# Binding a helix, a strand and a tail on a universal stress protein

How can one small protein cover a greasy surface, satisfy exposed backbone groups and accommodate nearby charges? That is the problem posed by this site on a universal stress protein from Luteibacter, which combines an arginine-bearing helix, a hydrophobic strand and a C-terminal tail.

Target sequence: MFHHLLVATGSHPRSFRAVCAGLRLAWCTGIPVTILFVVDVSPSGGPASQGSSRDAIAAGERLFARARRIAASLRIGCTCRYGFGSDADSVIAEAMATQDCDLLVLPPPPITKPAAREAGCDV

Starting minibinder, 78 residues: MKSRERVEGAKKPMSGYMDGNNIIIRLNVESEEEVEEALREINRQLRDPNLSPEDRRILERMRILALIMLEEFREESQ

Backbone model:
Amino acid sequence: MFHHLLVATGSHPRSFRAVCAGLRLAWCTGIPVTILFVVDVSPSGGPASQGSSRDAIAAGERLFARARRIAASLRIGCTCRYGFGSDADSVIAEAMATQDCDLLVLPPPPITKPAAREAGCDV
Amino acid sequence: MKSRERVEGAKKPMSGYMDGNNIIIRLNVESEEEVEEALREINRQLRDPNLSPEDRRILERMRILALIMLEEFREESQ
Repeated sequence: MFHHLLVATGSHPRSFRAVCAGLRLAWCTGIPVTILFVVDVSPSGGPASQGSSRDAIAAGERLFARARRIAASLRIGCTCRYGFGSDADSVIAEAMATQDCDLLVLPPPPITKPAAREAGCDV
Repeated sequence: MKSRERVEGAKKPMSGYMDGNNIIIRLNVESEEEVEEALREINRQLRDPNLSPEDRRILERMRILALIMLEEFREESQ
């Protein structure tokens, strides 16, 4: 059975812990992993939207460098991708489909909205 | 003053659910203590005789992640 892990991340400082956990999960299980850095390109971002995207890409490059160093130390590969859009949930869903992923690890908000109602397990 | 209390009371350390055939897990844990509490609760739910096969699959993945994060927090404190 094919399994592919997607880890969503972004420029928020608290999002990197999910990347670390996801890389170790991929290492433990032997499944492929994609690190998706979500960049918000909302028009409501104001006149500095271009500057914000440039800053986000720079942050993403630093994050990918850290993620690749961890992957190298674990002797696994990882795919690093940007996702651009105004709705992080849609960006993530498209990446899940494109990379054929069946497991998603999310960091704390605000990258995605918390589920208003959980139909699964809370702990 | 209430914002601090609301954040603590509303936040779950880990959550998991199905979206179609995909398993979604959110990691909100910020400390070793939170991971230990989450792991105890995961193990408690896994012992439930009424647990659906779907929820078992979710909890098993959450358990692996919790064990990974517990090790990471312990390494940070050493």

All structures and binding outcomes here are computed predictions, and none comes from an experiment.

The binder's second strand pairs with the target's strand, its first strand pairs with the tail, and its third helix lies against the target's helix. Each trial mutates the current lead, initially the starting binder.

## The edges of the site

What does E30K+I42S do, in a loop and the second helix? Predicted binding is essentially unchanged, and the pair is set aside. Binder Glu30 forms a salt bridge with target Arg14, whereas lysine puts like charges together. Ser42 only grazes target Val123, against which isoleucine rests. Both changes look unfavorable, so the contacts do not explain the tolerance.

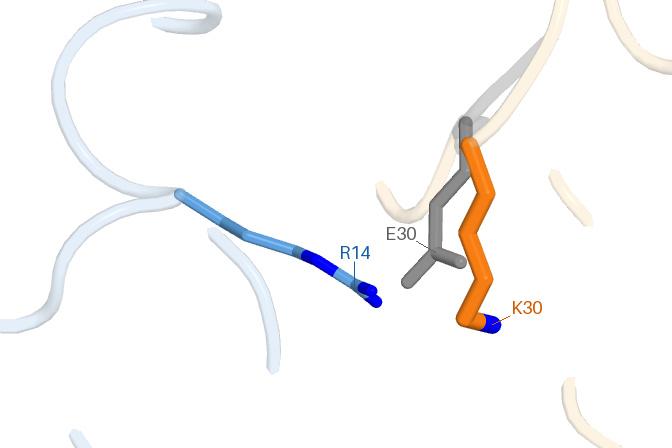
E30K beside target Arg14, with the old side chain gray, the new one orange and the target blue. In every panel, a dashed line is a polar contact in that particular model; some don't hold up in repeat predictions, and the text doesn't count them.

How about M14I+S15G, in the first strand? The predicted effect is neutral, so the current lead stays. Binder Ile14 gives up methionine's packing against target Val123 but keeps the backbone hydrogen bond, and position 15 makes little contact either way. Backbone pairing may matter more here than side chains.

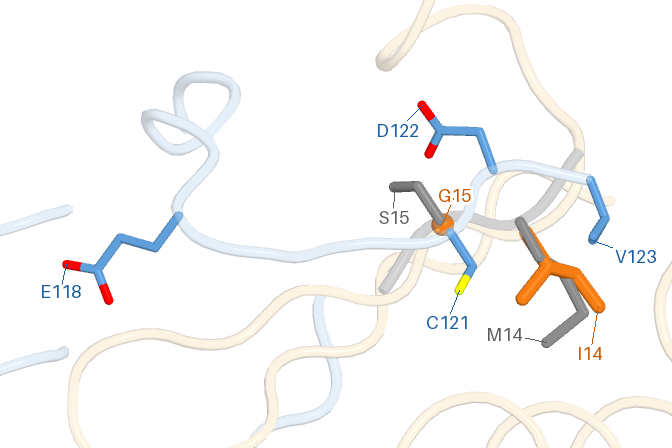
M14I+S15G with target Glu118, Cys121, Asp122 and Val123.

## The binder's second strand and third helix

What follows from R26K+L65W? A large predicted loss follows, and the binder cannot be placed reliably. In the current lead, Arg26 lies against target Leu106 and hydrogen-bonds to Thr112 and the Pro107 backbone, while binder Leu65 meets target Ala21 and Leu25. Lysine may miss those bonds, or tryptophan may be too bulky.

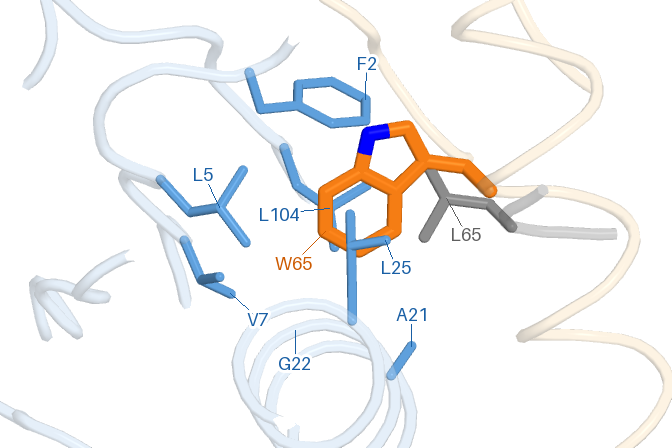
L65W among target Phe2, Leu5, Val7, Ala21, Gly22, Leu25 and Leu104.

And N22K+N28M, at either end of the second strand? Predicted affinity decreases sharply. Binder Lys22 trades contact with target Met96 for a salt bridge to Asp100 and a hydrogen bond to the Cys101 backbone, and binder Met28 settles against target Pro108 and Pro109. However, binder Ile23 and Arg26 lose hydrogen bonds to the target backbone, suggesting that the new contacts come at the expense of strand pairing.

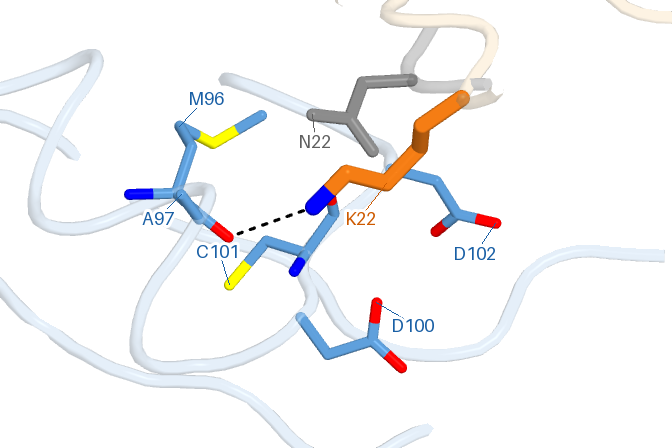
N22K with target Met96, Ala97, Asp100, Cys101 and Asp102.

How does the third helix take L65D+E71I? The pair is predicted to weaken binding greatly, and no dependable complex emerges. Binder Glu71 only brushes target Arg24, so the likelier cause is a charge buried where leucine meets target Ala21 and Leu25. Both trials at position 65 fit a preference for a medium-sized hydrophobe, though neither isolates it.

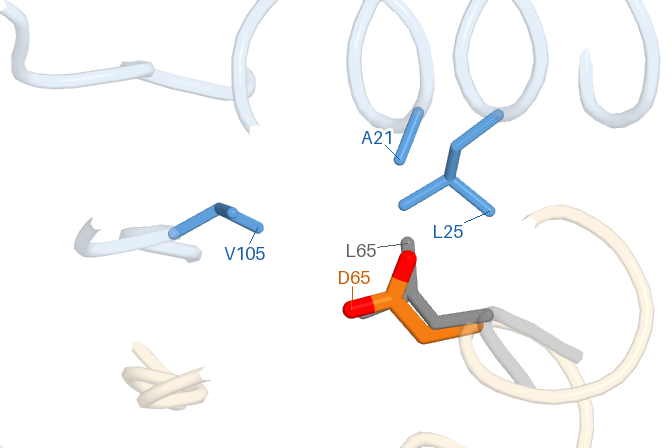
L65D overlaid on the earlier design's pose, with target Ala21, Leu25 and Val105.

What happens with N22K+R57A? Predicted binding is improved, and this becomes the current lead. Binder Lys22 keeps asparagine's contacts with target Met96 and Asp102 and adds a hydrogen bond to the Cys101 backbone. Position 57, in the third helix, has no lasting target contact before or after. Either mutation could contribute, and the contrast casts suspicion on N28M in the earlier pair.

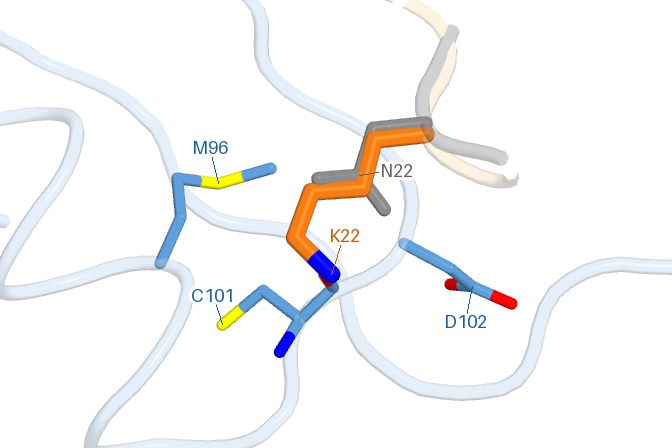
N22K with target Met96, Cys101 and Asp102.

## The face of the target's helix

Where does R4K+I68T take us? The predicted effect is negative. Binder Ile68 spans target Ala21, Arg24 and Leu25, but the smaller, more polar threonine misses Leu25. Nearby, binder Glu72 loses its salt bridge to target Arg24. Since binder Arg4 scarcely reaches the target, poorer coverage of the helix is the more plausible cause.

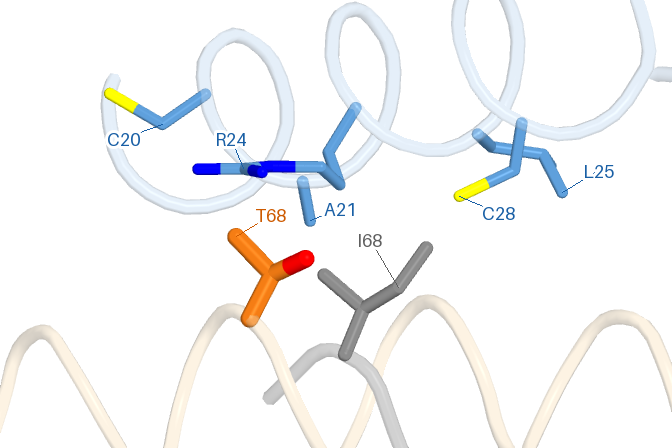
I68T against target Cys20, Ala21, Arg24, Leu25 and Cys28.

What would you expect of L27Q+I58S? Predicted binding is greatly reduced, and the binder's placement becomes uncertain. Binder Leu27 normally nestles against target Ala18 and Val105 while its backbone pairs with Leu106, and binder Ile58 covers target Cys121. Polar replacements probably suit these nonpolar surfaces badly, but their effects cannot be separated.

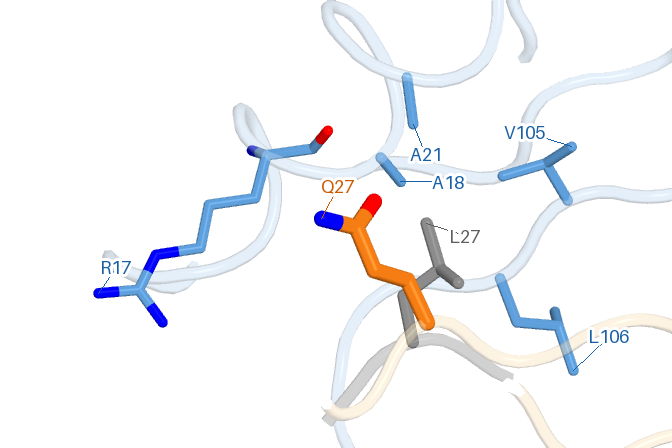
L27Q with target Arg17, Ala18, Ala21, Val105 and Leu106.

## The target's tail

Does G9H+D55L, in the first and third helices, shift the balance? Predicted affinity holds about level, and neither mutation is kept. Binder position 55 moves its contact from target Cys121 to Gly120, and binder His9 merely skims target Asp122. Contacts seem rearranged more than enlarged.

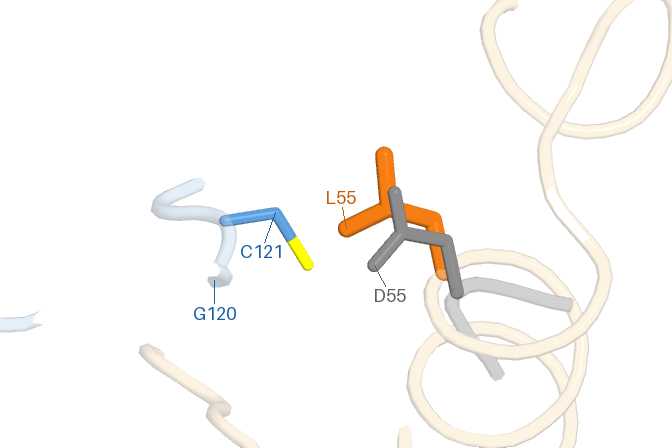
D55L beside target Gly120 and Cys121.

What comes of K2G+M62Q? There is no clear predicted gain or loss, so the current lead stands. Binder position 2 has no steady partner on the target. At position 62, methionine's packing on target Val123 gives way to glutamine's hydrogen bond with the Cys121 backbone, which may offset this and other lost tail contacts.

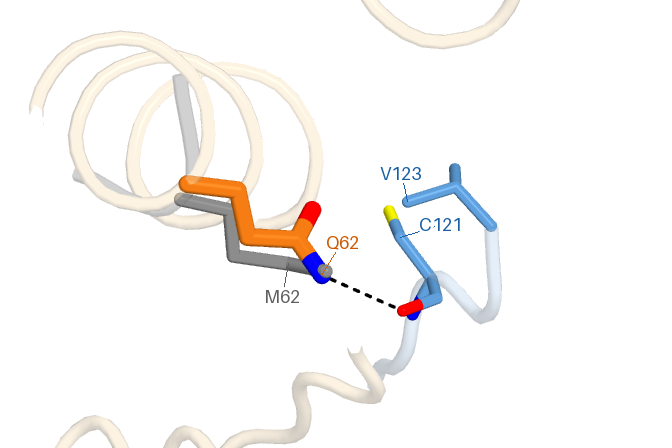
M62Q with target Cys121 and Val123.

How does E8D+A10E fare in the first helix? Predicted binding is about the same, and the pair is dropped. Binder Ala10 rests on target Pro109 and Pro114, which glutamate hardly reaches, while binder Asp8 picks up contact with Pro114. The changes may roughly cancel.

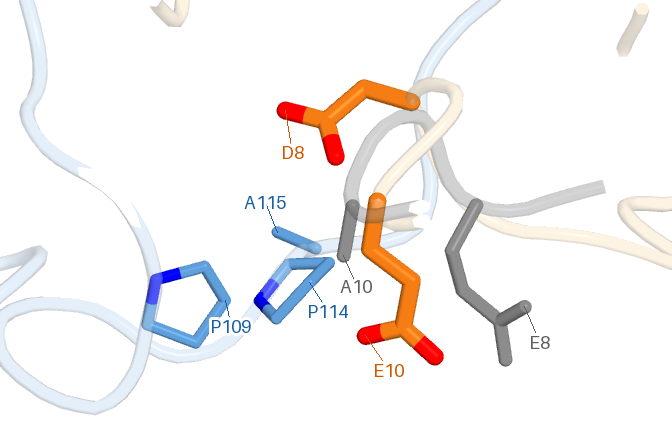
E8D+A10E near target Pro109, Pro114 and Ala115.

## The helix-to-helix contact and its neighbors

What about F73K+E76S, near the end of the third helix? The predicted effect is strongly negative. Binder Phe73 lies against target Arg17, and binder Glu76 forms a salt bridge with it. Serine removes that bridge while lysine brings a positive charge close, probably turning attraction into repulsion.

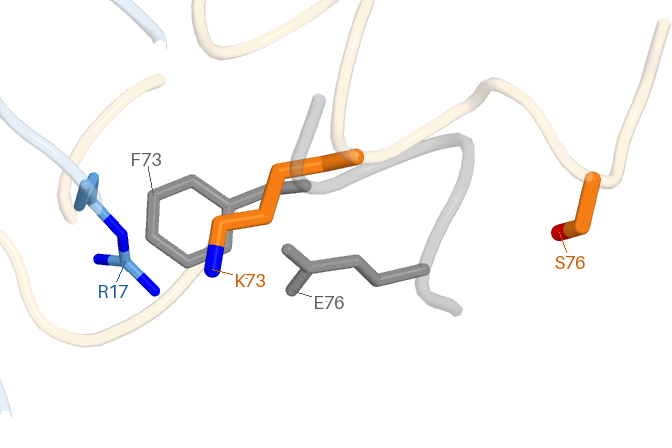
F73K+E76S around target Arg17.

And V29A+R61Q, in a loop and the third helix? Predicted affinity increases, and both mutations join the current lead. Binder Arg61 contacts target Phe2, whereas glutamine contacts both Phe2 and Leu103. Binder Ile23 also gains contact with Phe2. Position 29 only grazes target Arg17 either way. A neutral side chain at 61 may suit this hydrophobic corner, though V29A could contribute too.

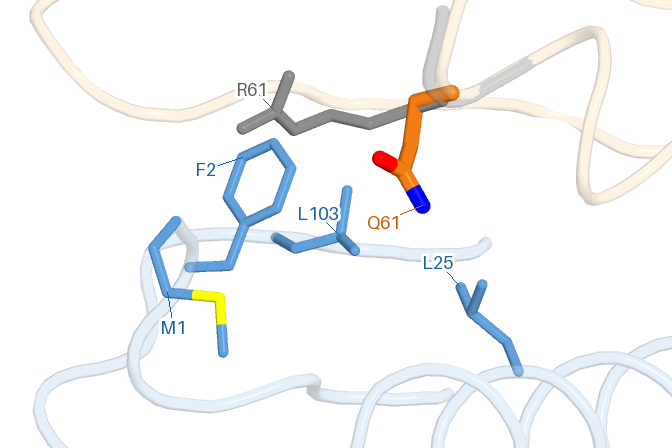
R61Q with target Met1, Phe2, Leu25 and Leu103.

Which way does L27V+E72F go? It brings a large predicted loss. Binder Val27 retains the backbone bond to target Leu106 but no longer packs against Ala18 and Val105. Binder Phe72 touches target Arg17 and Cys20 but forfeits the Arg24 salt bridge. Either loss could matter, and both trials at position 27 are consistent with a need for leucine's reach and greasiness together.

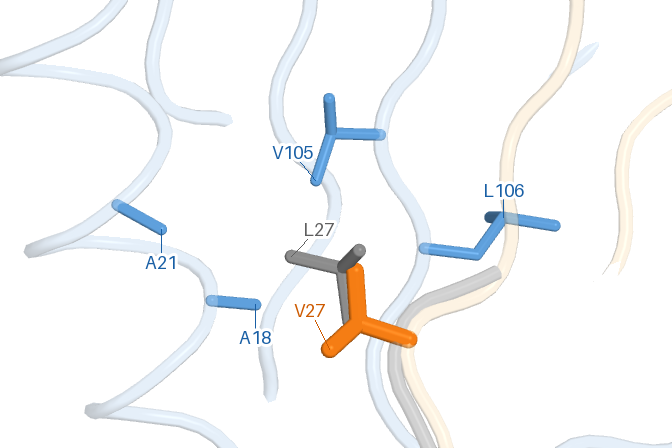
L27V with target Ala18, Ala21, Val105 and Leu106.

## The loop between the binder's strands

What does N21P+S77A bring? The predicted effect is negligible, leaving the current lead in place. Proline restricts the backbone, but binder position 21 makes only glancing contact with target Asp102 before and after. Position 77 has no lasting contact in either form.

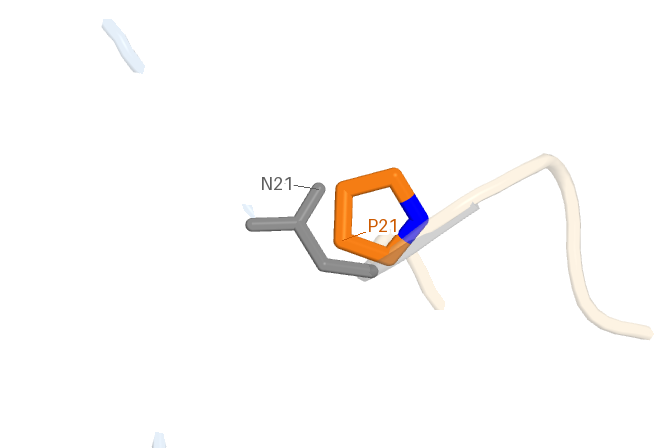
N21P, with no target residue close enough to draw.

And if the pair is N21P+N43E? Predicted binding is again essentially unchanged, and the pair is not kept. Binder Pro21 still just brushes target Asp102, and neither residue at position 43, in the second helix, steadily engages the target.

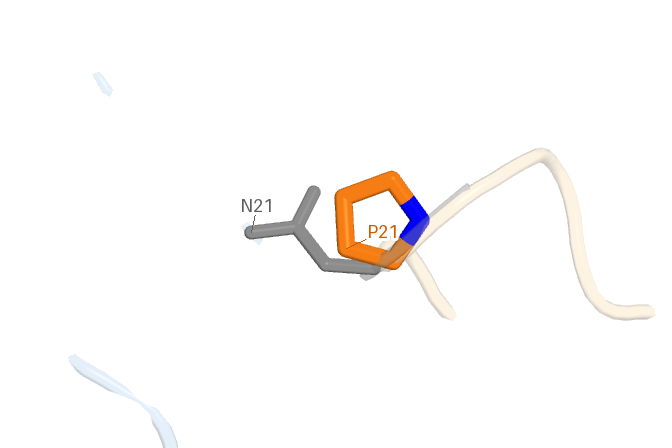
A close-up of N21P, with no target residue in drawing range.

## The whole interface

The best design overall carries N22K+V29A+R57A+R61Q. It is predicted to bind more strongly than the start, with a confidently modelled interface.

Final sequence: MKSRERVEGAKKPMSGYMDGNKIIIRLNAESEEEVEEALREINRQLRDPNLSPEDRAILEQMRILALIMLEEFREESQ

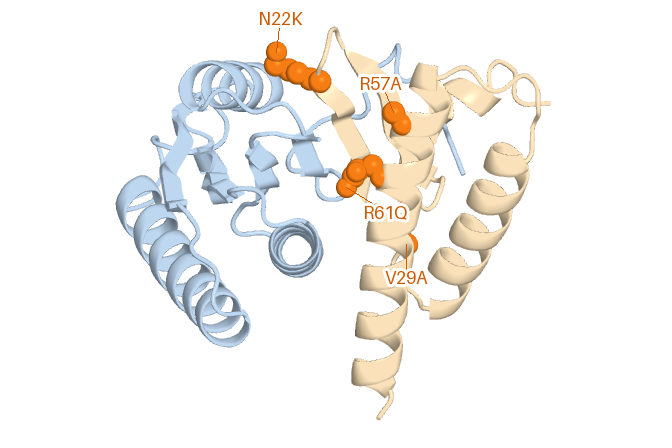
The final complex, with the target pale blue, the binder pale orange and the mutated side chains as orange spheres.

So what does this target want? The predictions favor a binder strand whose Ile23, Ile25 and Leu27 pair with the target backbone from Asp102 to Leu106, with Arg26 hydrogen-bonding just beyond. They favor medium-sized hydrophobes at binder positions 27, 65 and 68, covering target Ala18, Ala21, Leu25 and Val105. Around that patch, they favor binder Glu72 facing target Arg24, and binder Phe73 and Glu76 facing target Arg17. Lysine at binder position 22 and glutamine at 61 accompany the predicted gains, while several side chains along the tail appear replaceable.

Because mutations come in pairs, these assignments remain inferences. The predictions argue against shrinking, overfilling or adding polarity to the hydrophobic patch, placing positive charge beside target Arg17, and trading backbone hydrogen bonds for contacts at the rim.